# An antibody Fv against bacterial acylphosphatase

An aspartate on a helix of bacterial acylphosphatase lay at the centre of the site, where both chains of an antibody Fv met it.

Target sequence: MPQLFTITGRVQGVGFRAFTKDVAEEIGIRGWVRNRADGSVEALADGDLDAFEARLRKGPPASRVEGVTRTPSDEPVGDGFAIRR

Starting Fv: VH: QVHLVQSGSELKKPGASVKVSCKASGYTFTKYNMKWVRQAPGQGLEWMGWILPRTGKPAYAQGFTGRFVFSLDTSVDTAFLEISSLKTEDTGIYYCATDAGNRGEEIPQSSANFAVWGRGTLVTVSS VL: QSVLTQPPSASGTPGQSVNISCSGSSSDIEYAYVYWYQQLPGTAPKLLIYRNNQRPSGVPDRFSGSKSDTSASLAISGLRSEDEADYYCATNDVNGPAVLFGGGTKLTVL

The two are predicted to dock like this:
Amino acid sequence: MPQLFTITGRVQGVGFRAFTKDVAEEIGIRGWVRNRADGSVEALADGDLDAFEARLRKGPPASRVEGVTRTPSDEPVGDGFAIRR
Amino acid sequence: QVHLVQSGSELKKPGASVKVSCKASGYTFTKYNMKWVRQAPGQGLEWMGWILPRTGKPAYAQGFTGRFVFSLDTSVDTAFLEISSLKTEDTGIYYCATDAGNRGEEIPQSSANFAVWGRGTLVTVSS
Amino acid sequence: QSVLTQPPSASGTPGQSVNISCSGSSSDIEYAYVYWYQQLPGTAPKLLIYRNNQRPSGVPDRFSGSKSDTSASLAISGLRSEDEADYYCATNDVNGPAVLFGGGTKLTVL
């Protein structure tokens, strides 16, 4: 079941979306990632979600992740992983 | 019920090859990772890697990127581990495992979740 | 090079409680879920605890898991002779796609 992730902290302008896409491709996650207007990063993901969460909680070197939450989502996922606006 | 049936024990000489099979049942084979774990005699568990049946793409642990090959036959829901150029230090029990769980459980899809294991295949490499 | 460290052995008498620790020396166990596996003598491992403290169906509630920043613990209350086994912790590596296993703890019931 896909889940919607919200990542908070110093997570925009630090390469977080590129990092997230790289992780997703490495472990086979399908979905997308985007920045939100409130400063958070949002991702829809299906696959190895516990591995995905662990990688996002660490984040890229320039980031400081303060929180990661996930909720079930009915949004369908495609075959790949994309950065969205 | 999720069930993994592994092929029987193998006795080989150094330099030979072996192919271990792991037949899955009771779940959607293409939805969950197939994982391989080695246990040398008297030793702990050693993660070898996984293969994702949806794509056929394997990931290998460090130290298992040469002589070890994961493969699949999705027409019969079976995963394979092939070891070439066998060495005596390859002696051990080789387990397959999946993150698919039994019905009625919320099963996390995770590479660290070895929810169901095969019984193991003993491979002995001896001169 | 990430490593999960467990004590090589633990022991207790029937009815007691024991704890088995799992700590990361080079991994960030804080960020990853911890899983525990029981391996009875001569058998395949069995999932005992997932996501730090969750029990799959069929695992008695005398088995429990907990986690702090860099360490996790498996607690076994009401120890029984059939609990004599090897116990392994596992996590996802936060630096790559790998799975990390602890070295295992041999539990002896005296």

Binder residues carry the prefix H: (heavy chain) or L: (light chain), target residues carry none, and numbering is sequential along each chain. All structures and outcomes came from a prediction model, not from experiment.

The aspartate, Asp50, formed a salt bridge with L:Arg51, hydrogen-bonded to L:Tyr35 and lay against L:Tyr33 and H:Ser110. The light chain also covered the stretch from Ala51 to Lys58, while CDR-H2 met Ile27, Gly28 and Arg30. Each step altered the best design so far, the incumbent, and was judged against it.

## The surroundings of Asp50

Step 1 changed H:Gln109 to Lys and L:Arg51 to Trp, and predicted binding was greatly reduced. The glutamine had rested on Gly47, and the arginine had paired with Asp50. The model could not place the variant reliably. Trading a complementary charge for a bulky neutral ring was a plausible cause, although the lysine may have contributed.

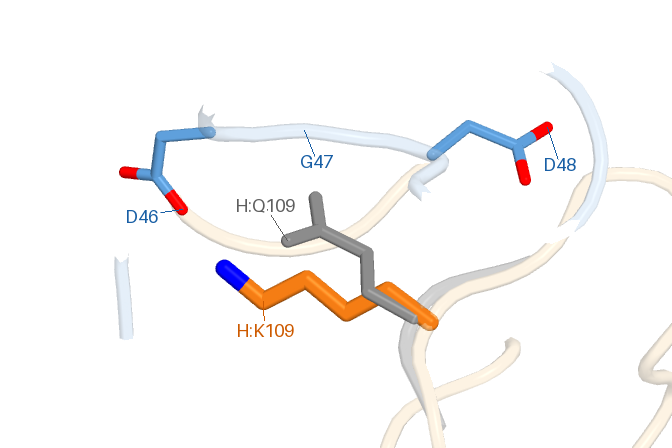
H:Gln109 to Lys, laid onto the incumbent's pose near Asp46, Gly47 and Asp48, with the old side chain gray, the new one orange and target residues blue. These views use one predicted model apiece and draw its polar contacts as dashes; the text follows the consensus of the predictions, so the two can differ.

Step 2 combined H:Ser111 to Asn, L:Tyr35 to His and L:Val94 to Tyr, a set predicted to be strongly deleterious. The serine had hydrogen-bonded to Asp48 and the tyrosine to Asp50, while the valine had fitted against Ala54 and Lys58. No dependable pose emerged. Histidine may have fallen short of Asp50, or the new tyrosine may have crowded the helix.

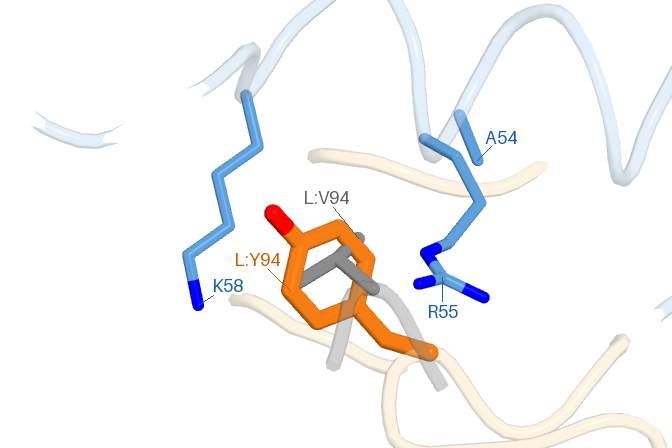
L:Val94 to Tyr beside Ala54, Arg55 and Lys58.

With L:Ala32 to Phe, L:Tyr35 to Asn and L:Asp93 to Tyr, the step 3 variant was far less likely to bind, by the model. L:Ala32 had only grazed Ala54, and L:Asp93 had grazed Arg55. The new arrangement was uncertain, but aromatic rings might not have fitted there, and asparagine was probably too short to keep the bond to Asp50.

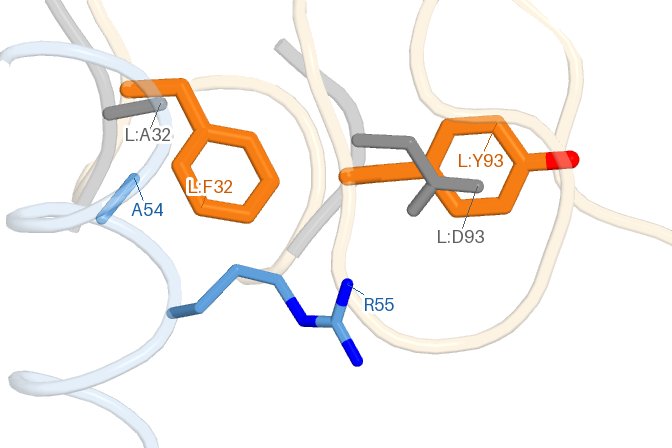
L:Ala32 to Phe and L:Asp93 to Tyr, with Ala54 and Arg55.

## CDR-H3 and its neighbouring loops

In step 4, H:Arg103 to Lys, H:Phe114 to Met and L:Asn92 to Leu were together predicted to be harmful. Neither heavy-chain position made lasting contact before or after. The leucine kept the asparagine's contact with Ala51 and also lay against Asp50, where a nonpolar group may have suited the carboxylate poorly.

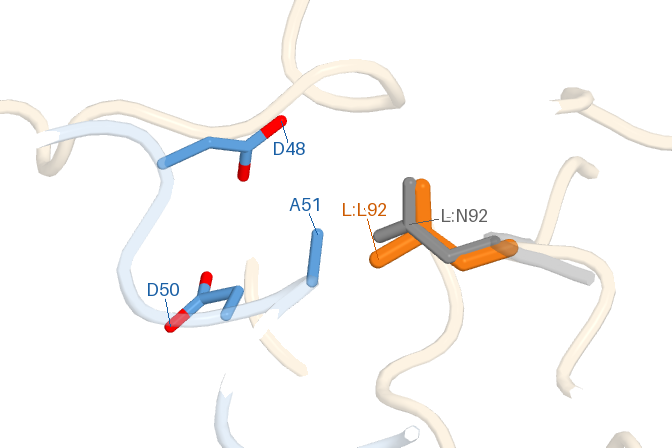
L:Asn92 to Leu near Asp48, Asp50 and Ala51.

Step 5 paired H:Phe114 to Met with L:Ala98 to Ser. Predicted binding was improved, and the variant became the incumbent. Neither position engaged the target steadily in either form, so the contacts did not explain the gain. An indirect effect on loop conformation was possible.

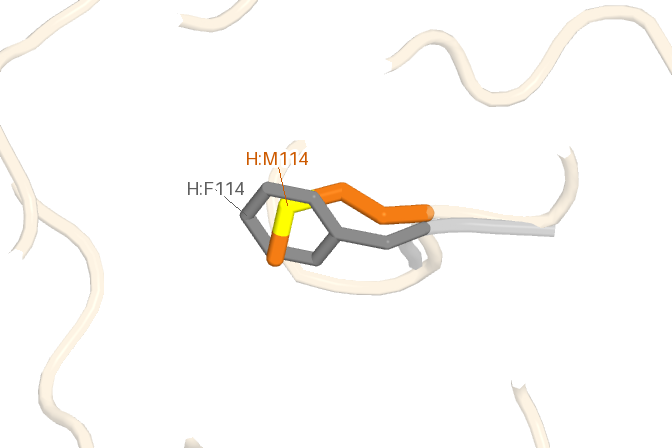
H:Phe114 to Met, with no target residue close enough to be drawn.

Step 6 introduced H:Gly101 to Ser, H:Gln109 to Gly and L:Gly96 to Ala. Predicted binding was essentially unchanged, and the incumbent stayed. H:Gly109 exchanged the contact with Gly47 for a main-chain hydrogen bond with Leu49, and H:Ser111 settled against Asp48. However, L:Ala96 lost the backbone hydrogen bond to Arg55, so gains and losses may have cancelled. H:Ser101 had no steady target partner.

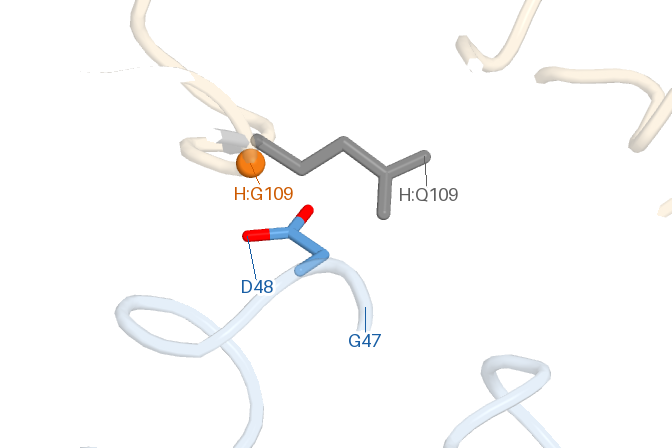
H:Gln109 to Gly beside Gly47 and Asp48.

Changing H:Ser111 to Asp and L:Tyr33 to Asn in step 7 was predicted to be very harmful. The serine had bonded to Asp48, and the tyrosine had covered Asp50 and Glu53, hydrogen-bonding to the latter. The model found no convincing placement. Repulsion between the new aspartate and Asp48 and loss of the aromatic surface were both reasonable explanations.

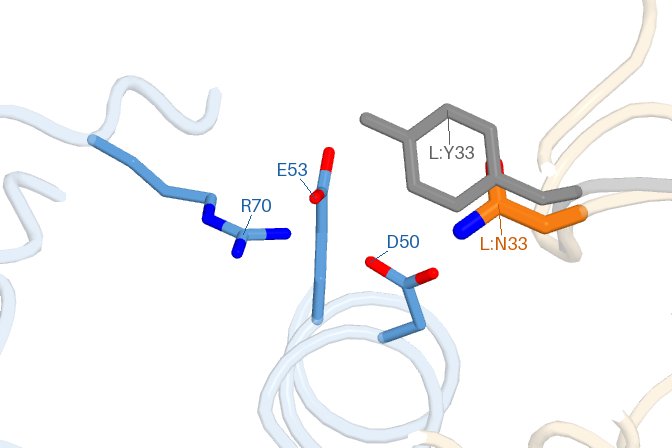
L:Tyr33 to Asn, laid onto the incumbent's pose, with Asp50, Glu53 and Arg70.

Step 8 brought together H:Pro58 to Thr, H:Gln109 to Gly and L:Gly96 to Ala. The variant was more likely to bind, by the model, and all three substitutions were carried forward. H:Gly109 now skimmed Asp48, Leu49 and Asp50, and L:Ala96 only brushed Arg55. H:Thr58 made no lasting contact, but its neighbour H:Lys57 came to rest on Glu26. As the other two substitutions had appeared in the neutral step 6, removing the proline may have helped by letting CDR-H2 adjust.

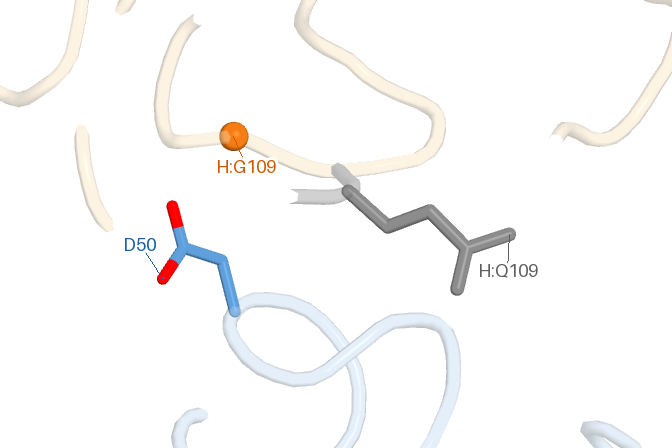
H:Gln109 to Gly near Asp50, with the old binder laid onto the new pose.

## The helix from Asp50 to Lys58

After H:Ser110 to Asp and L:Arg51 to Tyr in step 9, predicted binding was reduced. Both original residues had met Asp50. The Fv adopted a different pose, in which H:Asp110 formed a salt bridge with Arg55 and a backbone hydrogen bond to Glu26, while L:Tyr51 lay on Lys58. Removing a positive charge beside Asp50 and adding a negative one probably disfavoured the earlier arrangement.

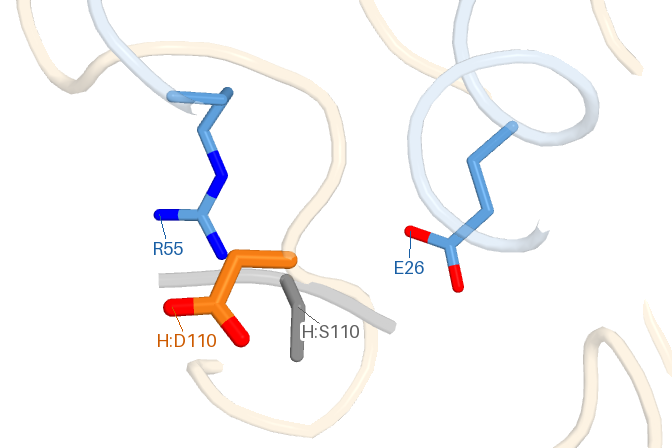
H:Ser110 to Asp with Glu26 and Arg55, the old binder laid onto the new pose.

Step 10 changed L:Ala32 to Ile, L:Val94 to Thr and L:Ala96 to Leu, which left the Fv much less likely to bind, by the model. These positions had lined Ala54, Arg55 and Lys58, and the variant had no trustworthy pose. Threonine resembles valine in shape but puts a hydroxyl in place of a methyl group, which may have weakened the packing. The two larger side chains may also have lacked room.

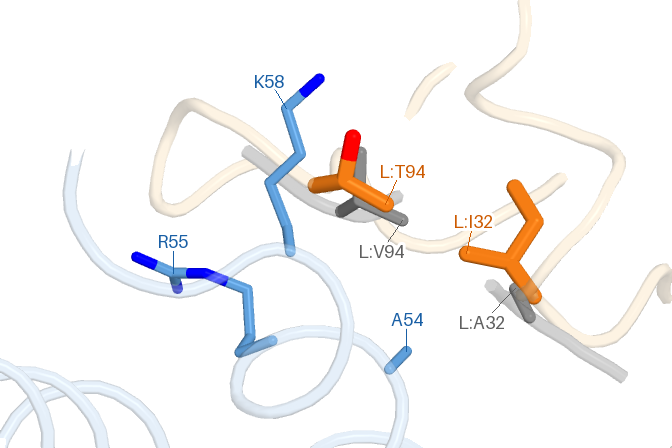
L:Val94 to Thr and L:Ala32 to Ile beside Ala54, Arg55 and Lys58.

The substitutions of step 11, H:Ser111 to Ile, L:Asn92 to Arg and L:Asn95 to Ser, were predicted to be severely deleterious. H:Ser111 had hydrogen-bonded to Asp48 and L:Asn95 to Lys58, while L:Asn92 had sat against Ala51. The new contacts could not be established. Isoleucine has no hydroxyl to offer Asp48, arginine may have been too long, and serine may not have reached Lys58.

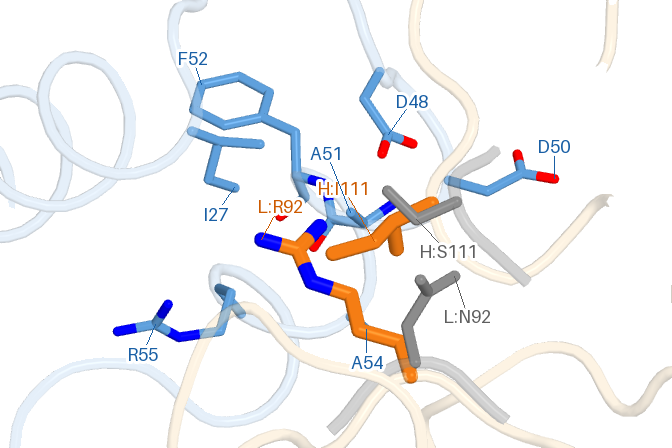
L:Asn92 to Arg and H:Ser111 to Ile, laid onto the incumbent's pose, with target residues including Asp48, Asp50, Ala51 and Arg55.

Step 12 changed H:Asn33 to Gly and L:Tyr31 to Ile, and predicted binding was sharply reduced. The glycine gave up a faint contact with Asp48. The isoleucine still lay on Arg57 and Lys58, but L:Tyr33 lost its hydrogen bond to Glu53, L:Arg51 its packing against Asp50, and L:Val94 its contact with Ala54. One or both of the replaced residues may therefore have helped seat the light chain along the helix.

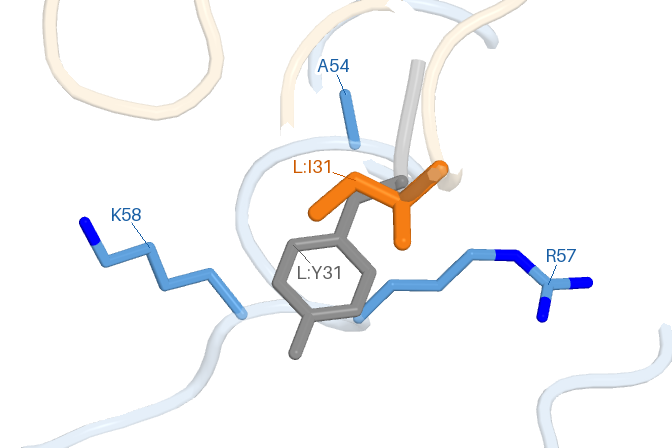
L:Tyr31 to Ile with Ala54, Arg57 and Lys58.

## The loops flanking the helix

For step 13, H:Lys57 to His, H:Gly109 to Ile and L:Asn92 to Trp were predicted to be highly harmful in combination. The lysine had rested on Glu26 and hydrogen-bonded to the backbone of Glu25. The other two had sat by the segment from Asp48 to Ala51. No reliable complex was obtained, perhaps because histidine lacked the lysine's reach or because the bulkier residues clashed.

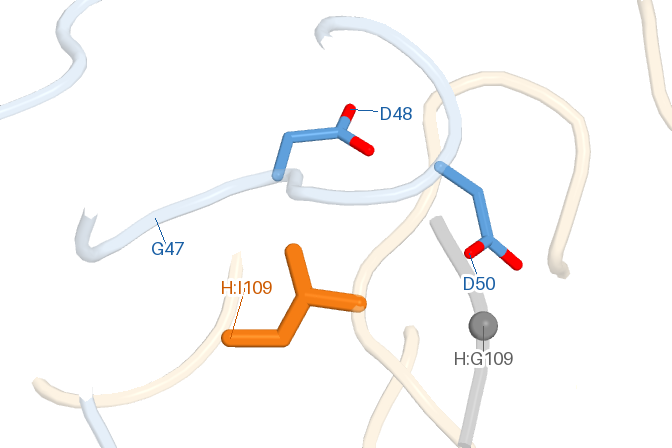
H:Gly109 to Ile, laid onto the incumbent's pose near Gly47, Asp48 and Asp50.

Step 14 comprised H:Gly109 to Ala, L:Tyr33 to Ile and L:Asn92 to Ser. By the model, this variant was far less likely to bind, and its pose was unresolved. As in step 7, the tyrosine that covered Asp50 and bonded to Glu53 was gone. That was a plausible cause, though the added methyl near Asp48 or the shorter side chain at Ala51 could not be excluded.

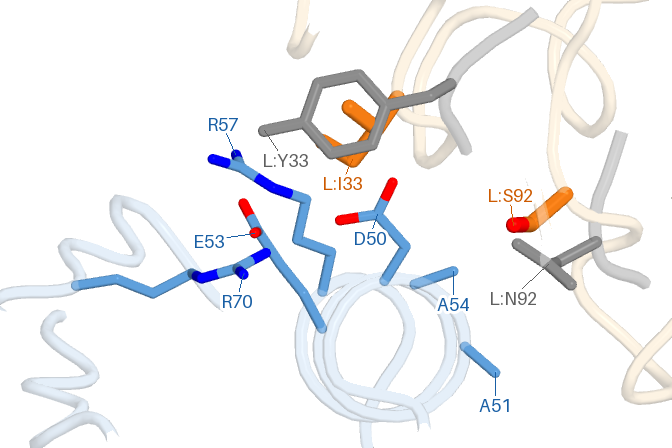
L:Tyr33 to Ile and L:Asn92 to Ser, with target residues including Asp50, Ala51 and Glu53.

In step 15, H:Gly101 to Ser, L:Ile29 to Phe and L:Ala32 to Val were predicted to be beneficial, and the variant became the incumbent. The first two positions had no steady target contact in either form, and the valine grazed Ala54 as the alanine had. Elsewhere, L:Asp28 gained a salt bridge with Lys58 and H:Pro108 met Pro72. The substitutions may have repositioned CDR-L1 and CDR-H3, but none could be credited alone.

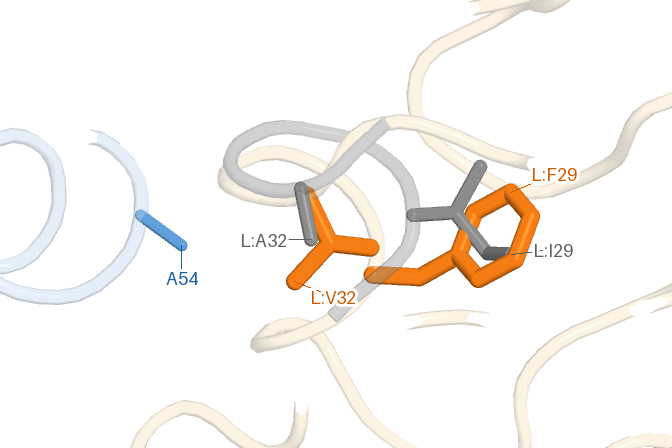
L:Ala32 to Val and L:Ile29 to Phe, with Ala54.

## The whole interface

The step 15 design was the best overall, with predicted binding greatly improved over the start and a confidently modelled interface. It carried H:Thr58, H:Ser101, H:Gly109, H:Met114, L:Phe29, L:Val32, L:Ala96 and L:Ser98.

Final Fv: VH: QVHLVQSGSELKKPGASVKVSCKASGYTFTKYNMKWVRQAPGQGLEWMGWILPRTGKTAYAQGFTGRFVFSLDTSVDTAFLEISSLKTEDTGIYYCATDASNRGEEIPGSSANMAVWGRGTLVTVSS VL: QSVLTQPPSASGTPGQSVNISCSGSSSDFEYVYVYWYQQLPGTAPKLLIYRNNQRPSGVPDRFSGSKSDTSASLAISGLRSEDEADYYCATNDVNAPSVLFGGGTKLTVL

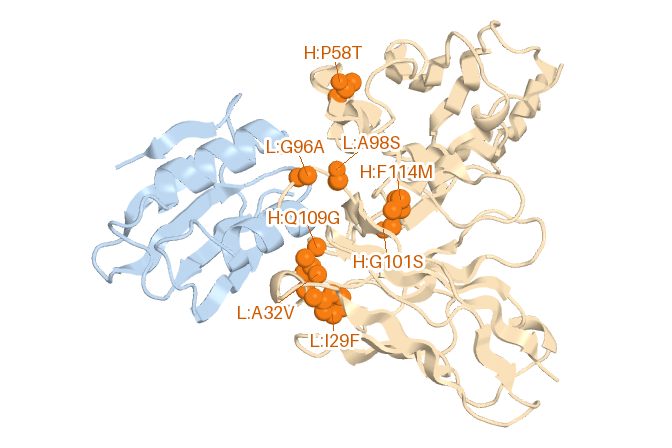
The final complex, with the target pale blue, the binder pale orange and side chains that differ from the start as orange spheres.

The predictions favoured a positive charge and hydrogen-bonding aromatics around Asp50 and Glu53, supplied by L:Arg51, L:Tyr33 and L:Tyr35. Further along the helix, they favoured a modest polar residue at Ala51 (L:Asn92), a compact hydrophobe at Ala54 (L:Val94) and an aromatic ring across Arg57 and Lys58 (L:Tyr31), with L:Asp28 and L:Asn95 as acidic and polar partners for Lys58. In the heavy chain, H:Lys35 paired with Asp48, while H:Trp50, H:Arg54 and H:Lys57 covered the region from Glu25 to Arg30.

Variants fared poorly when they replaced the contact tyrosines or L:Arg51, put acids beside Asp48 or Asp50, or altered H:Ser111, L:Asn92 or L:Val94. Because substitutions always came in groups, these preferences remain inferences. The predicted gains came from keeping the central contacts and changing residues at the rim or behind the contacting loops.